Design review of a minibinder against a Meloidogyne BTB domain-containing protein

The starting design was a 64-residue minibinder that laid two helices against a largely helical surface of a BTB domain-containing protein from Meloidogyne. The structures were computed rather than measured, so every binding effect described here is a prediction.

Target sequence: MDMFKHETFTDCVIEIGDEKINAHRSVLAQNSKVFYKMLEQEGMIEAQNGEIKIVDCSFECFRAMIEYFYSGEIDKIILKNSVIELFGIAHKYEVLNLMGICERFMISNIGN

Starting design: NEAAKMLKELKKLIKQITARMRERVREYREKGVPPEAIRRLRRRTFTYIRILIRIYREIRAASQ

Predicted structure:
Amino acid sequence: MDMFKHETFTDCVIEIGDEKINAHRSVLAQNSKVFYKMLEQEGMIEAQNGEIKIVDCSFECFRAMIEYFYSGEIDKIILKNSVIELFGIAHKYEVLNLMGICERFMISNIGN
Amino acid sequence: NEAAKMLKELKKLIKQITARMRERVREYREKGVPPEAIRRLRRRTFTYIRILIRIYREIRAASQ
């Protein structure tokens, strides 16, 4: 979490509307086969420049997923308020463990 | 109440995904995209919808 929080040694920028997240290629690739493919392919701008543009989700949900990559924990407020959007983001980027967390949250909160 | 809210949001998401897929298929055909790519898009979309329907049914069952 320290390298993410202090933005040290970052080699990739994720752009979401007017917002930006500085991140590490290795962390993205290790946690998502979609990011692995995007950053591995030599002919792609993302692989060459370390620039990833995201157009289909809220900044807060996407940041929560990125923070999950580093910490292994998902912000409980984001999960409570946005679990369905977060599930869709996890599905799009093939983050299976996060999909499971979202699914369990949706189902277990019904019994209250 | 939370179950009803989630079920409503899941239904809305399924409709949005279906509409977005249909729009993307039209764009692919207009651009001459190979049929294989269209089939792959549809398969991935329907697989995702199947997962959402399963979750919908589980939430509905748990909320009774």

On the binder's first helix, Ala3 touched target Ile110, Met6 touched target Met106, and Glu9 and Leu10 lay against target Ile84. On the second, Tyr48, Ile51, Leu52 and Ile55 gathered around target Phe87, Arg54 formed a salt bridge with target Glu103, and Ile59 and Ala62 reached target Ile110. Each substitution was made in the binder, on the best design so far, called the current lead.

The first step changed tyrosine 48 to phenylalanine. The tyrosine had rested on target Phe87 and His91. Predicted binding was tighter, and the variant became the current lead. Phe48 kept those partners and added target Gly88 and Met99, probably because a ring without a hydroxyl suited this mostly nonpolar patch. Binder Arg44 also engaged target His91 and Glu94, while Ala3 left target Ile110.

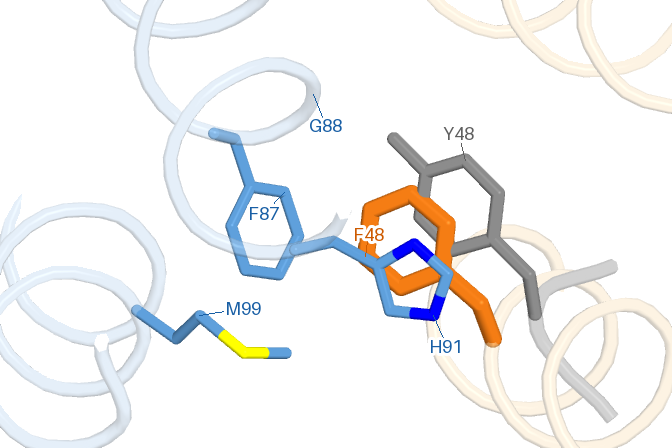
Tyrosine 48 to phenylalanine, with the old side chain in gray, the new one in orange, and target Phe87, Gly88, His91 and Met99 in blue. Each close-up shows one of several predicted models, with close polar atoms joined by dashes; the text counts only contacts that most of the models share.

Next came arginine 44 to glutamate. The arginine had hydrogen-bonded to target His91, including its backbone, and formed a salt bridge with target Glu94. Modelled binding to the target was much lower. Glu44 made no lasting contact, and Phe48 lost target Gly88. In this pose, reversing the charge likely replaced attraction to Glu94 with repulsion.

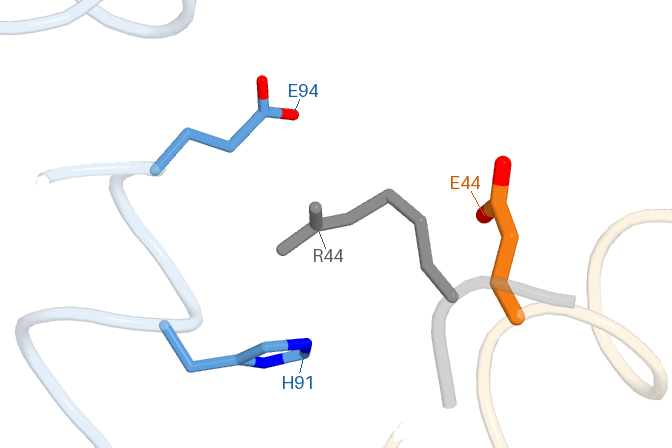
Arginine 44 to glutamate, beside target His91 and Glu94.

The third step changed isoleucine 59, which lay against target Ile110, to valine. The computed result was much weaker binding. Valine still reached Ile110, although Phe48 again lost target Gly88. The contacts did little to explain so large an effect from one missing methylene group.

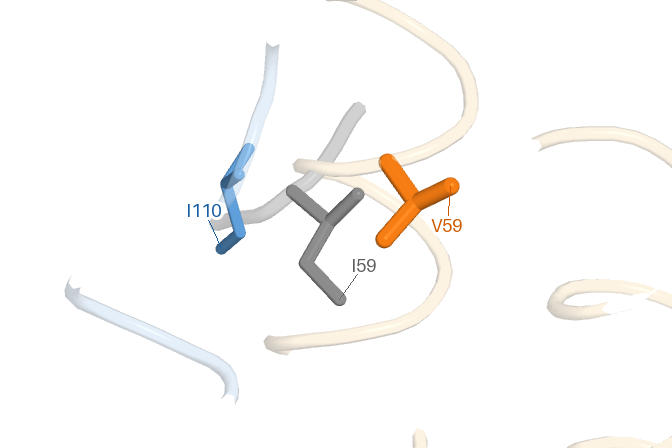
Isoleucine 59 to valine, beside target Ile110.

The fourth step took arginine 44, the partner of target His91 and Glu94, to glutamine. With this substitution, the prediction was far looser binding. Gln44 only grazed His91. Since a neutral residue also fared poorly, this pose seemed to depend on arginine's reach and positive charge.

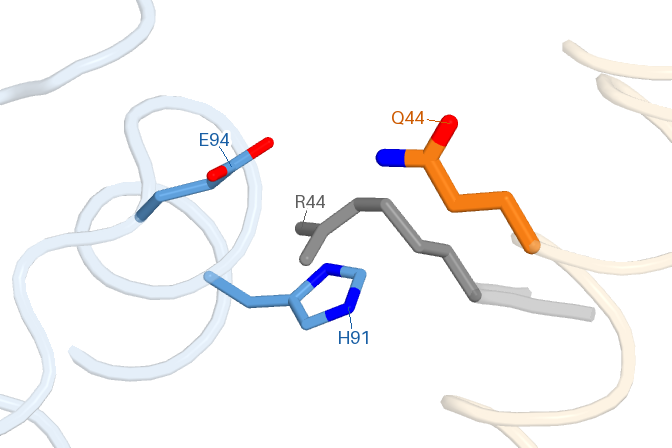
Arginine 44 to glutamine, beside target His91 and Glu94.

The fifth step paired glutamate 9 to glutamine with phenylalanine 48 to leucine. Glu9 had touched target Ile84, and Phe48 had covered target Phe87, Gly88, His91 and Met99. For the pair, predicted binding was much lower. The binder could not be placed reliably, which left no contacts to interpret and no way to divide the effect between the substitutions.

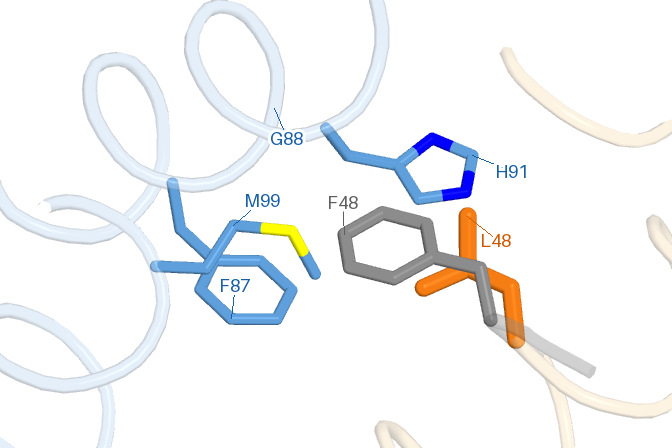
Phenylalanine 48 to leucine, with target Phe87, Gly88, His91 and Met99.

The sixth step combined phenylalanine 48 to leucine with isoleucine 51 to arginine. Both old residues had touched target Phe87, with Phe48 also reaching target Gly88, His91 and Met99. Computed binding was much tighter, and this design became the current lead, carrying both substitutions forward. Leu48 kept Phe87 and Met99, while Arg51 formed a salt bridge with target Glu103.

The first helix also gained contacts: Leu13 met target Phe87, Ile17 met target His91, and Arg20 hydrogen-bonded to the backbone of target Gly88. Meanwhile, Arg44 gave up its hydrogen bonds to His91, and Met6 left target Met106. The new charge pair and a smaller residue at 48 may together have let the helices settle differently, but neither substitution was tested alone.

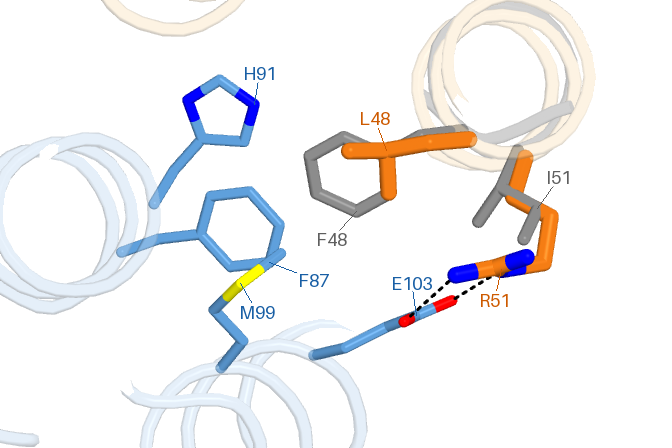
Phenylalanine 48 to leucine and isoleucine 51 to arginine, with the old binder laid onto the new pose beside target Phe87, His91, Met99 and Glu103.

The seventh step joined glutamate 9 to glutamine with arginine 20 to lysine. Glu9 had touched target Ile84, while Arg20 had hydrogen-bonded to target Gly88 and His91 and lain against His91 and Lys92. Together, the substitutions were predicted to loosen binding. Gln9 still touched Ile84, but Lys20 held only a hydrogen bond to the backbone of target Lys92. Lysine may have been a poor stand-in for arginine's broad, flat guanidinium group, though this step did not isolate it.

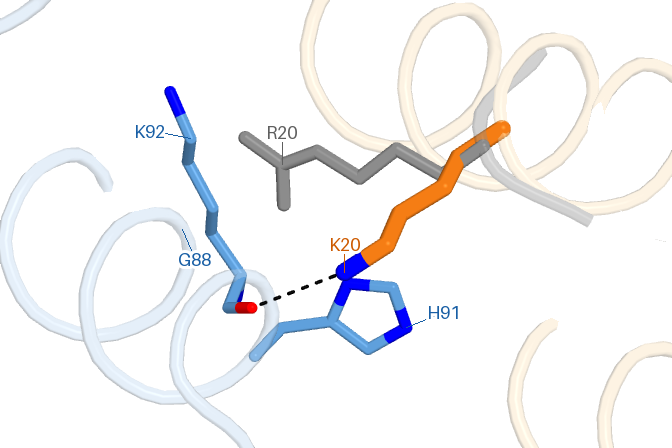
Arginine 20 to lysine, beside target Gly88, His91 and Lys92.

The eighth step tried isoleucine 59 to valine on the current lead, where the isoleucine only brushed target Ile110. Modelled binding was much lower. Valine brushed the same residue, so the contacts offered no explanation. Its lower helix propensity or poorer packing within the binder might have mattered in both backgrounds.

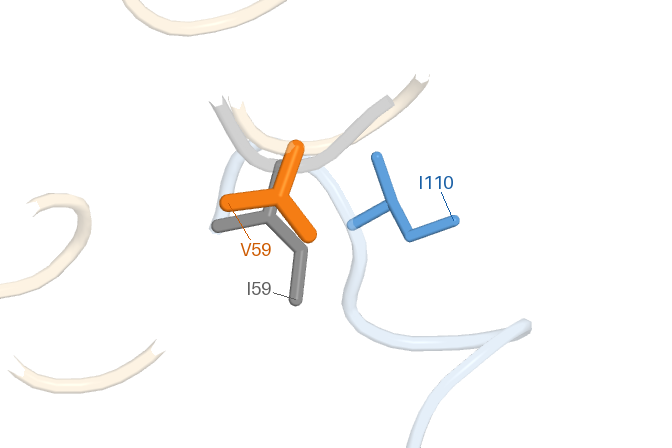
Isoleucine 59 to valine, near target Ile110.

The ninth step changed isoleucine 17, which rested on target His91, to glutamate. The computed outcome was far weaker binding. Glu17 found no stable partner and the pose shifted. Leu13 lost target Phe87 and Arg20 lost its hydrogen bonds, while Met6 and Arg44 regained earlier contacts. A charge was probably unwelcome where a nonpolar side chain had seated the first helix.

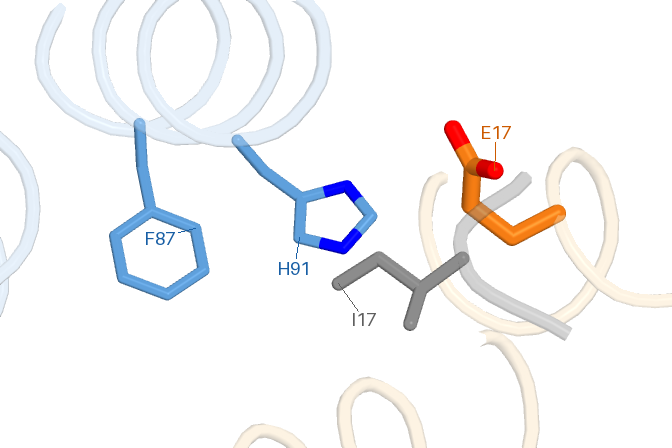
Isoleucine 17 to glutamate, beside target Phe87 and His91.

The tenth step combined arginine 44 to glutamate with glutamate 58 to lysine. By now Arg44 had no persistent target contact, and Glu58 touched target Ile110. With both introduced, binding was expected to hold about steady, and the lead was kept. Glu44 stayed free and Lys58 still touched Ile110, plausibly through the aliphatic stem that lysine and glutamate share.

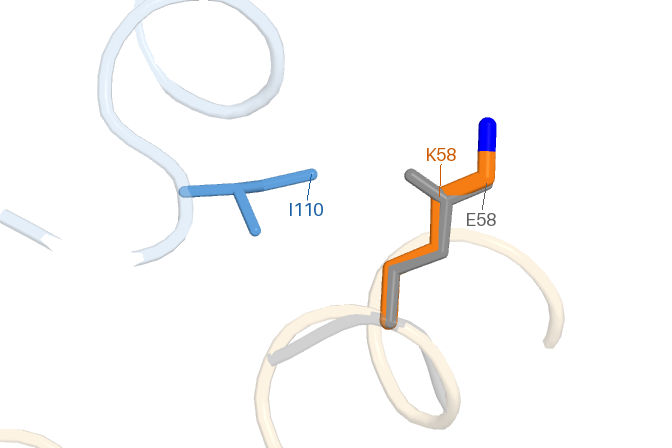
Glutamate 58 to lysine, beside target Ile110.

The eleventh step changed glutamate 2 to alanine and lysine 11 to alanine. Neither had a regular partner on the target. Predicted binding stayed about level. The alanines made no lasting contacts either, consistent with positions outside the interface.

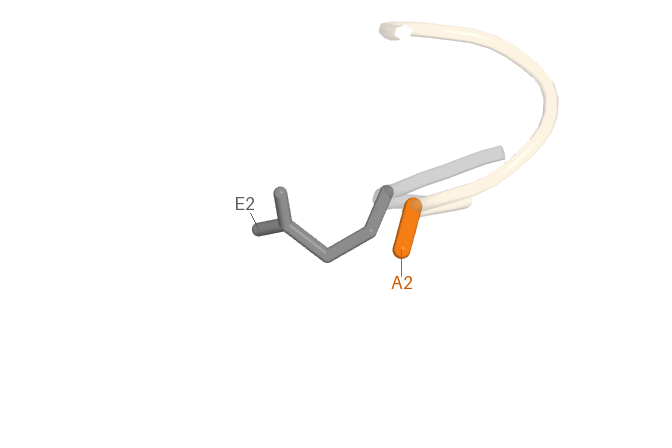
Glutamate 2 to alanine, with no target residue close enough to draw.

The twelfth step paired threonine 47 to aspartate with glutamate 58 to lysine. Thr47 had no stable target contact, whereas Glu58 lay on target Ile110. Computed binding was essentially unaltered. Asp47 remained unengaged, Lys58 kept Ile110, and binder Ile55 picked up target Met106 without evident benefit. The charge at 58 again seemed to matter little.

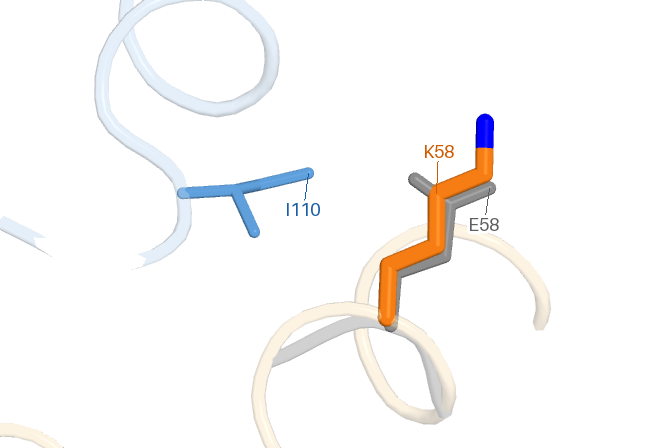
Glutamate 58 to lysine, from the pairing with threonine 47 to aspartate, beside target Ile110.

The thirteenth step made leucine 10 to alanine and arginine 20 to histidine. Leu10 had lightly touched target Ile84 and Met106, and Arg20 had engaged target Gly88, His91 and Lys92. The prediction was much looser binding. No dependable pose emerged. Histidine lacks arginine's reach, and alanine may have thinned the binder's core, so either or both could have been responsible.

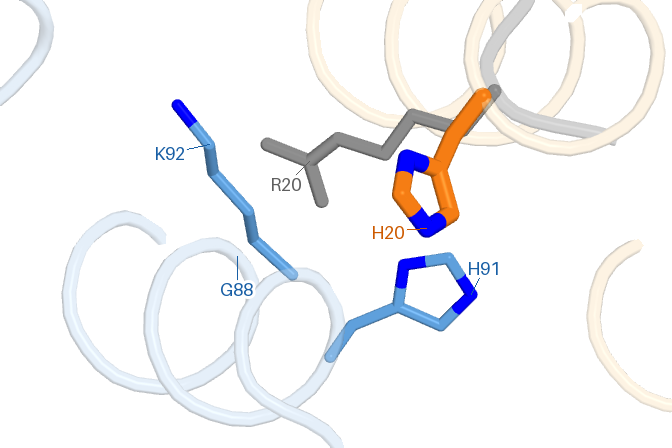
Arginine 20 to histidine, with the variant laid onto the earlier design's pose beside target Gly88, His91 and Lys92.

The fourteenth step tested threonine 47 to aspartate alone, at a position with no regular target contact. Modelled binding was about steady. Asp47 likewise found no partner, and Ile55 again gained target Met106, suggesting that this extra contact added little.

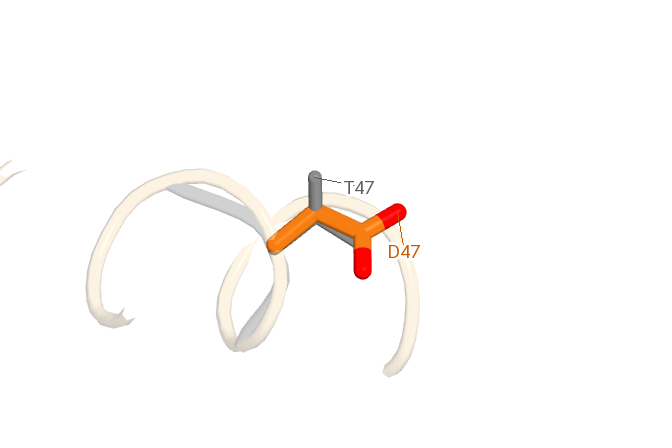
Threonine 47 to aspartate, with no target residue within drawing range.

The fifteenth step combined glutamate 2 to alanine with threonine 47 to aspartate, both at sites without sustained target contact. Computed binding was much the same. Neither new residue engaged the target, which probably explained the tolerance.

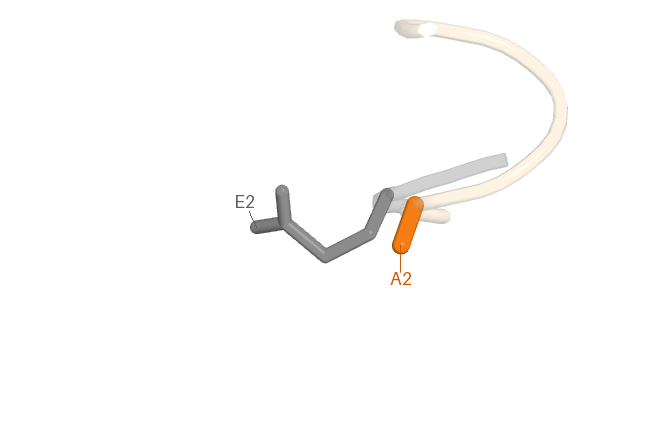
Glutamate 2 to alanine, from the pairing with threonine 47 to aspartate, with no target residue near enough to show.

The sixteenth step made arginine 44 to glutamate alone, the arginine having no lasting target partner in the current lead. Binding was predicted to stay about level. Glu44 was also unengaged, suggesting that this position mattered only in the earlier pose. Binder Arg20 lost its hydrogen bonds to target Gly88 and His91 without an evident cost, so those bonds alone were unlikely to explain its role.

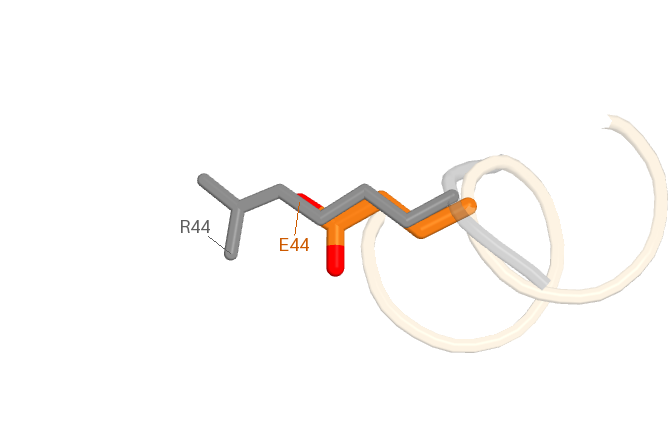
Arginine 44 to glutamate, with no target residue close enough to draw.

The seventeenth step changed only glutamate 9, which lay against target Ile84, to glutamine. Expected binding was about steady. The similarly shaped Gln9 kept that contact. This pointed to arginine 20 to lysine as the likely source of the loss in the seventh step, which used the same lead.

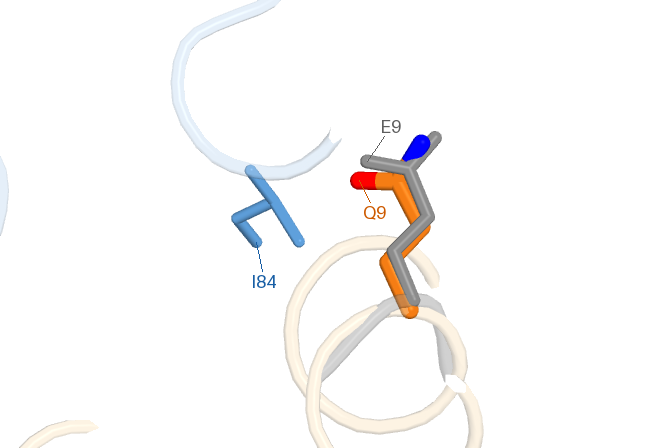
Glutamate 9 to glutamine, beside target Ile84.

The eighteenth step paired isoleucine 17 to valine with arginine 51 to histidine. Ile17 had rested on target His91, and Arg51 had formed the salt bridge with target Glu103. Computed binding was much weaker. The variant had no reliable placement. A shorter, mostly neutral histidine would struggle to pair with Glu103, and valine would offer His91 less surface, but the effects could not be separated.

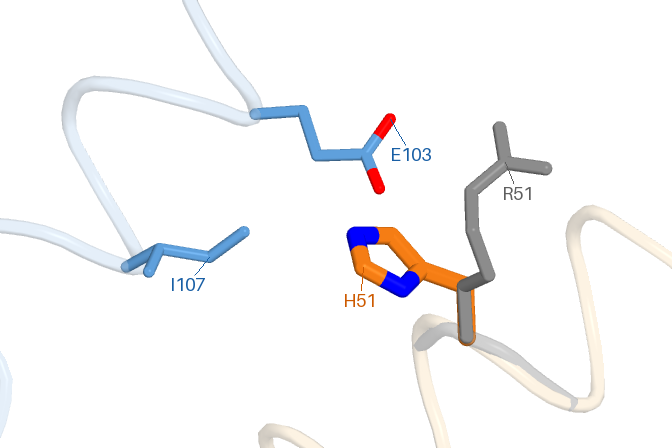
Arginine 51 to histidine, with the variant laid onto the earlier design's pose beside target Glu103 and Ile107.

The best design overall came from the sixth step and differed from the start by tyrosine 48 to leucine and isoleucine 51 to arginine. Its interface was confidently modelled, and it was predicted to bind far better than the starting design.

Final design: NEAAKMLKELKKLIKQITARMRERVREYREKGVPPEAIRRLRRRTFTLIRRLIRIYREIRAASQ

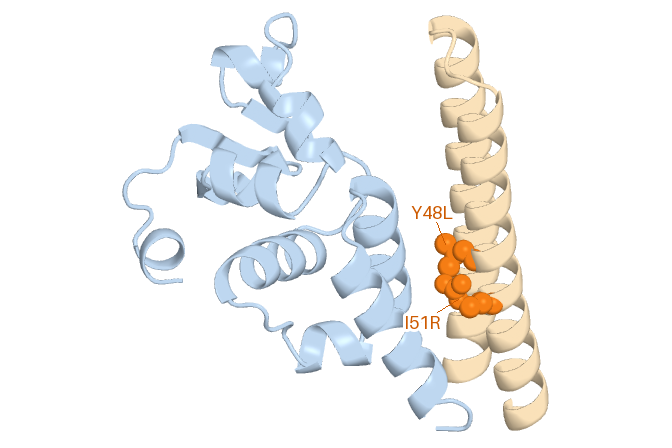
The whole final complex, with the target in pale blue, the binder in pale orange, and the side chains that differ from the start as orange spheres.

For this target, the predictions favored a nonpolar center bordered by long, positively charged side chains. Binder Leu13, Leu48 and Leu52 covered target Phe87, with Leu48 also reaching Met99, and binder Ile17 rested on target His91. Binder Met6, Glu9 and Leu13 met target Ile84, while Ile55 and Glu58 met target Ile107 and Ile110, respectively. At the borders, binder Arg51 paired with target Glu103, Arg20 lay along target Gly88, His91 and Lys92, and the untested Arg24 paired with target Glu94. Leucine at 48 was favored only in company with arginine at 51.

The predictions argued against glutamate at binder position 17 and valine at 59 and, on the evidence of paired substitutions, against shortening the side chains at 20 or 51. Binder positions 2, 9, 11, 47 and 58 tolerated the substitutions tried on the final design. Position 44 needed arginine's chemistry while it engaged target His91 and Glu94, and accepted glutamate once those contacts were gone.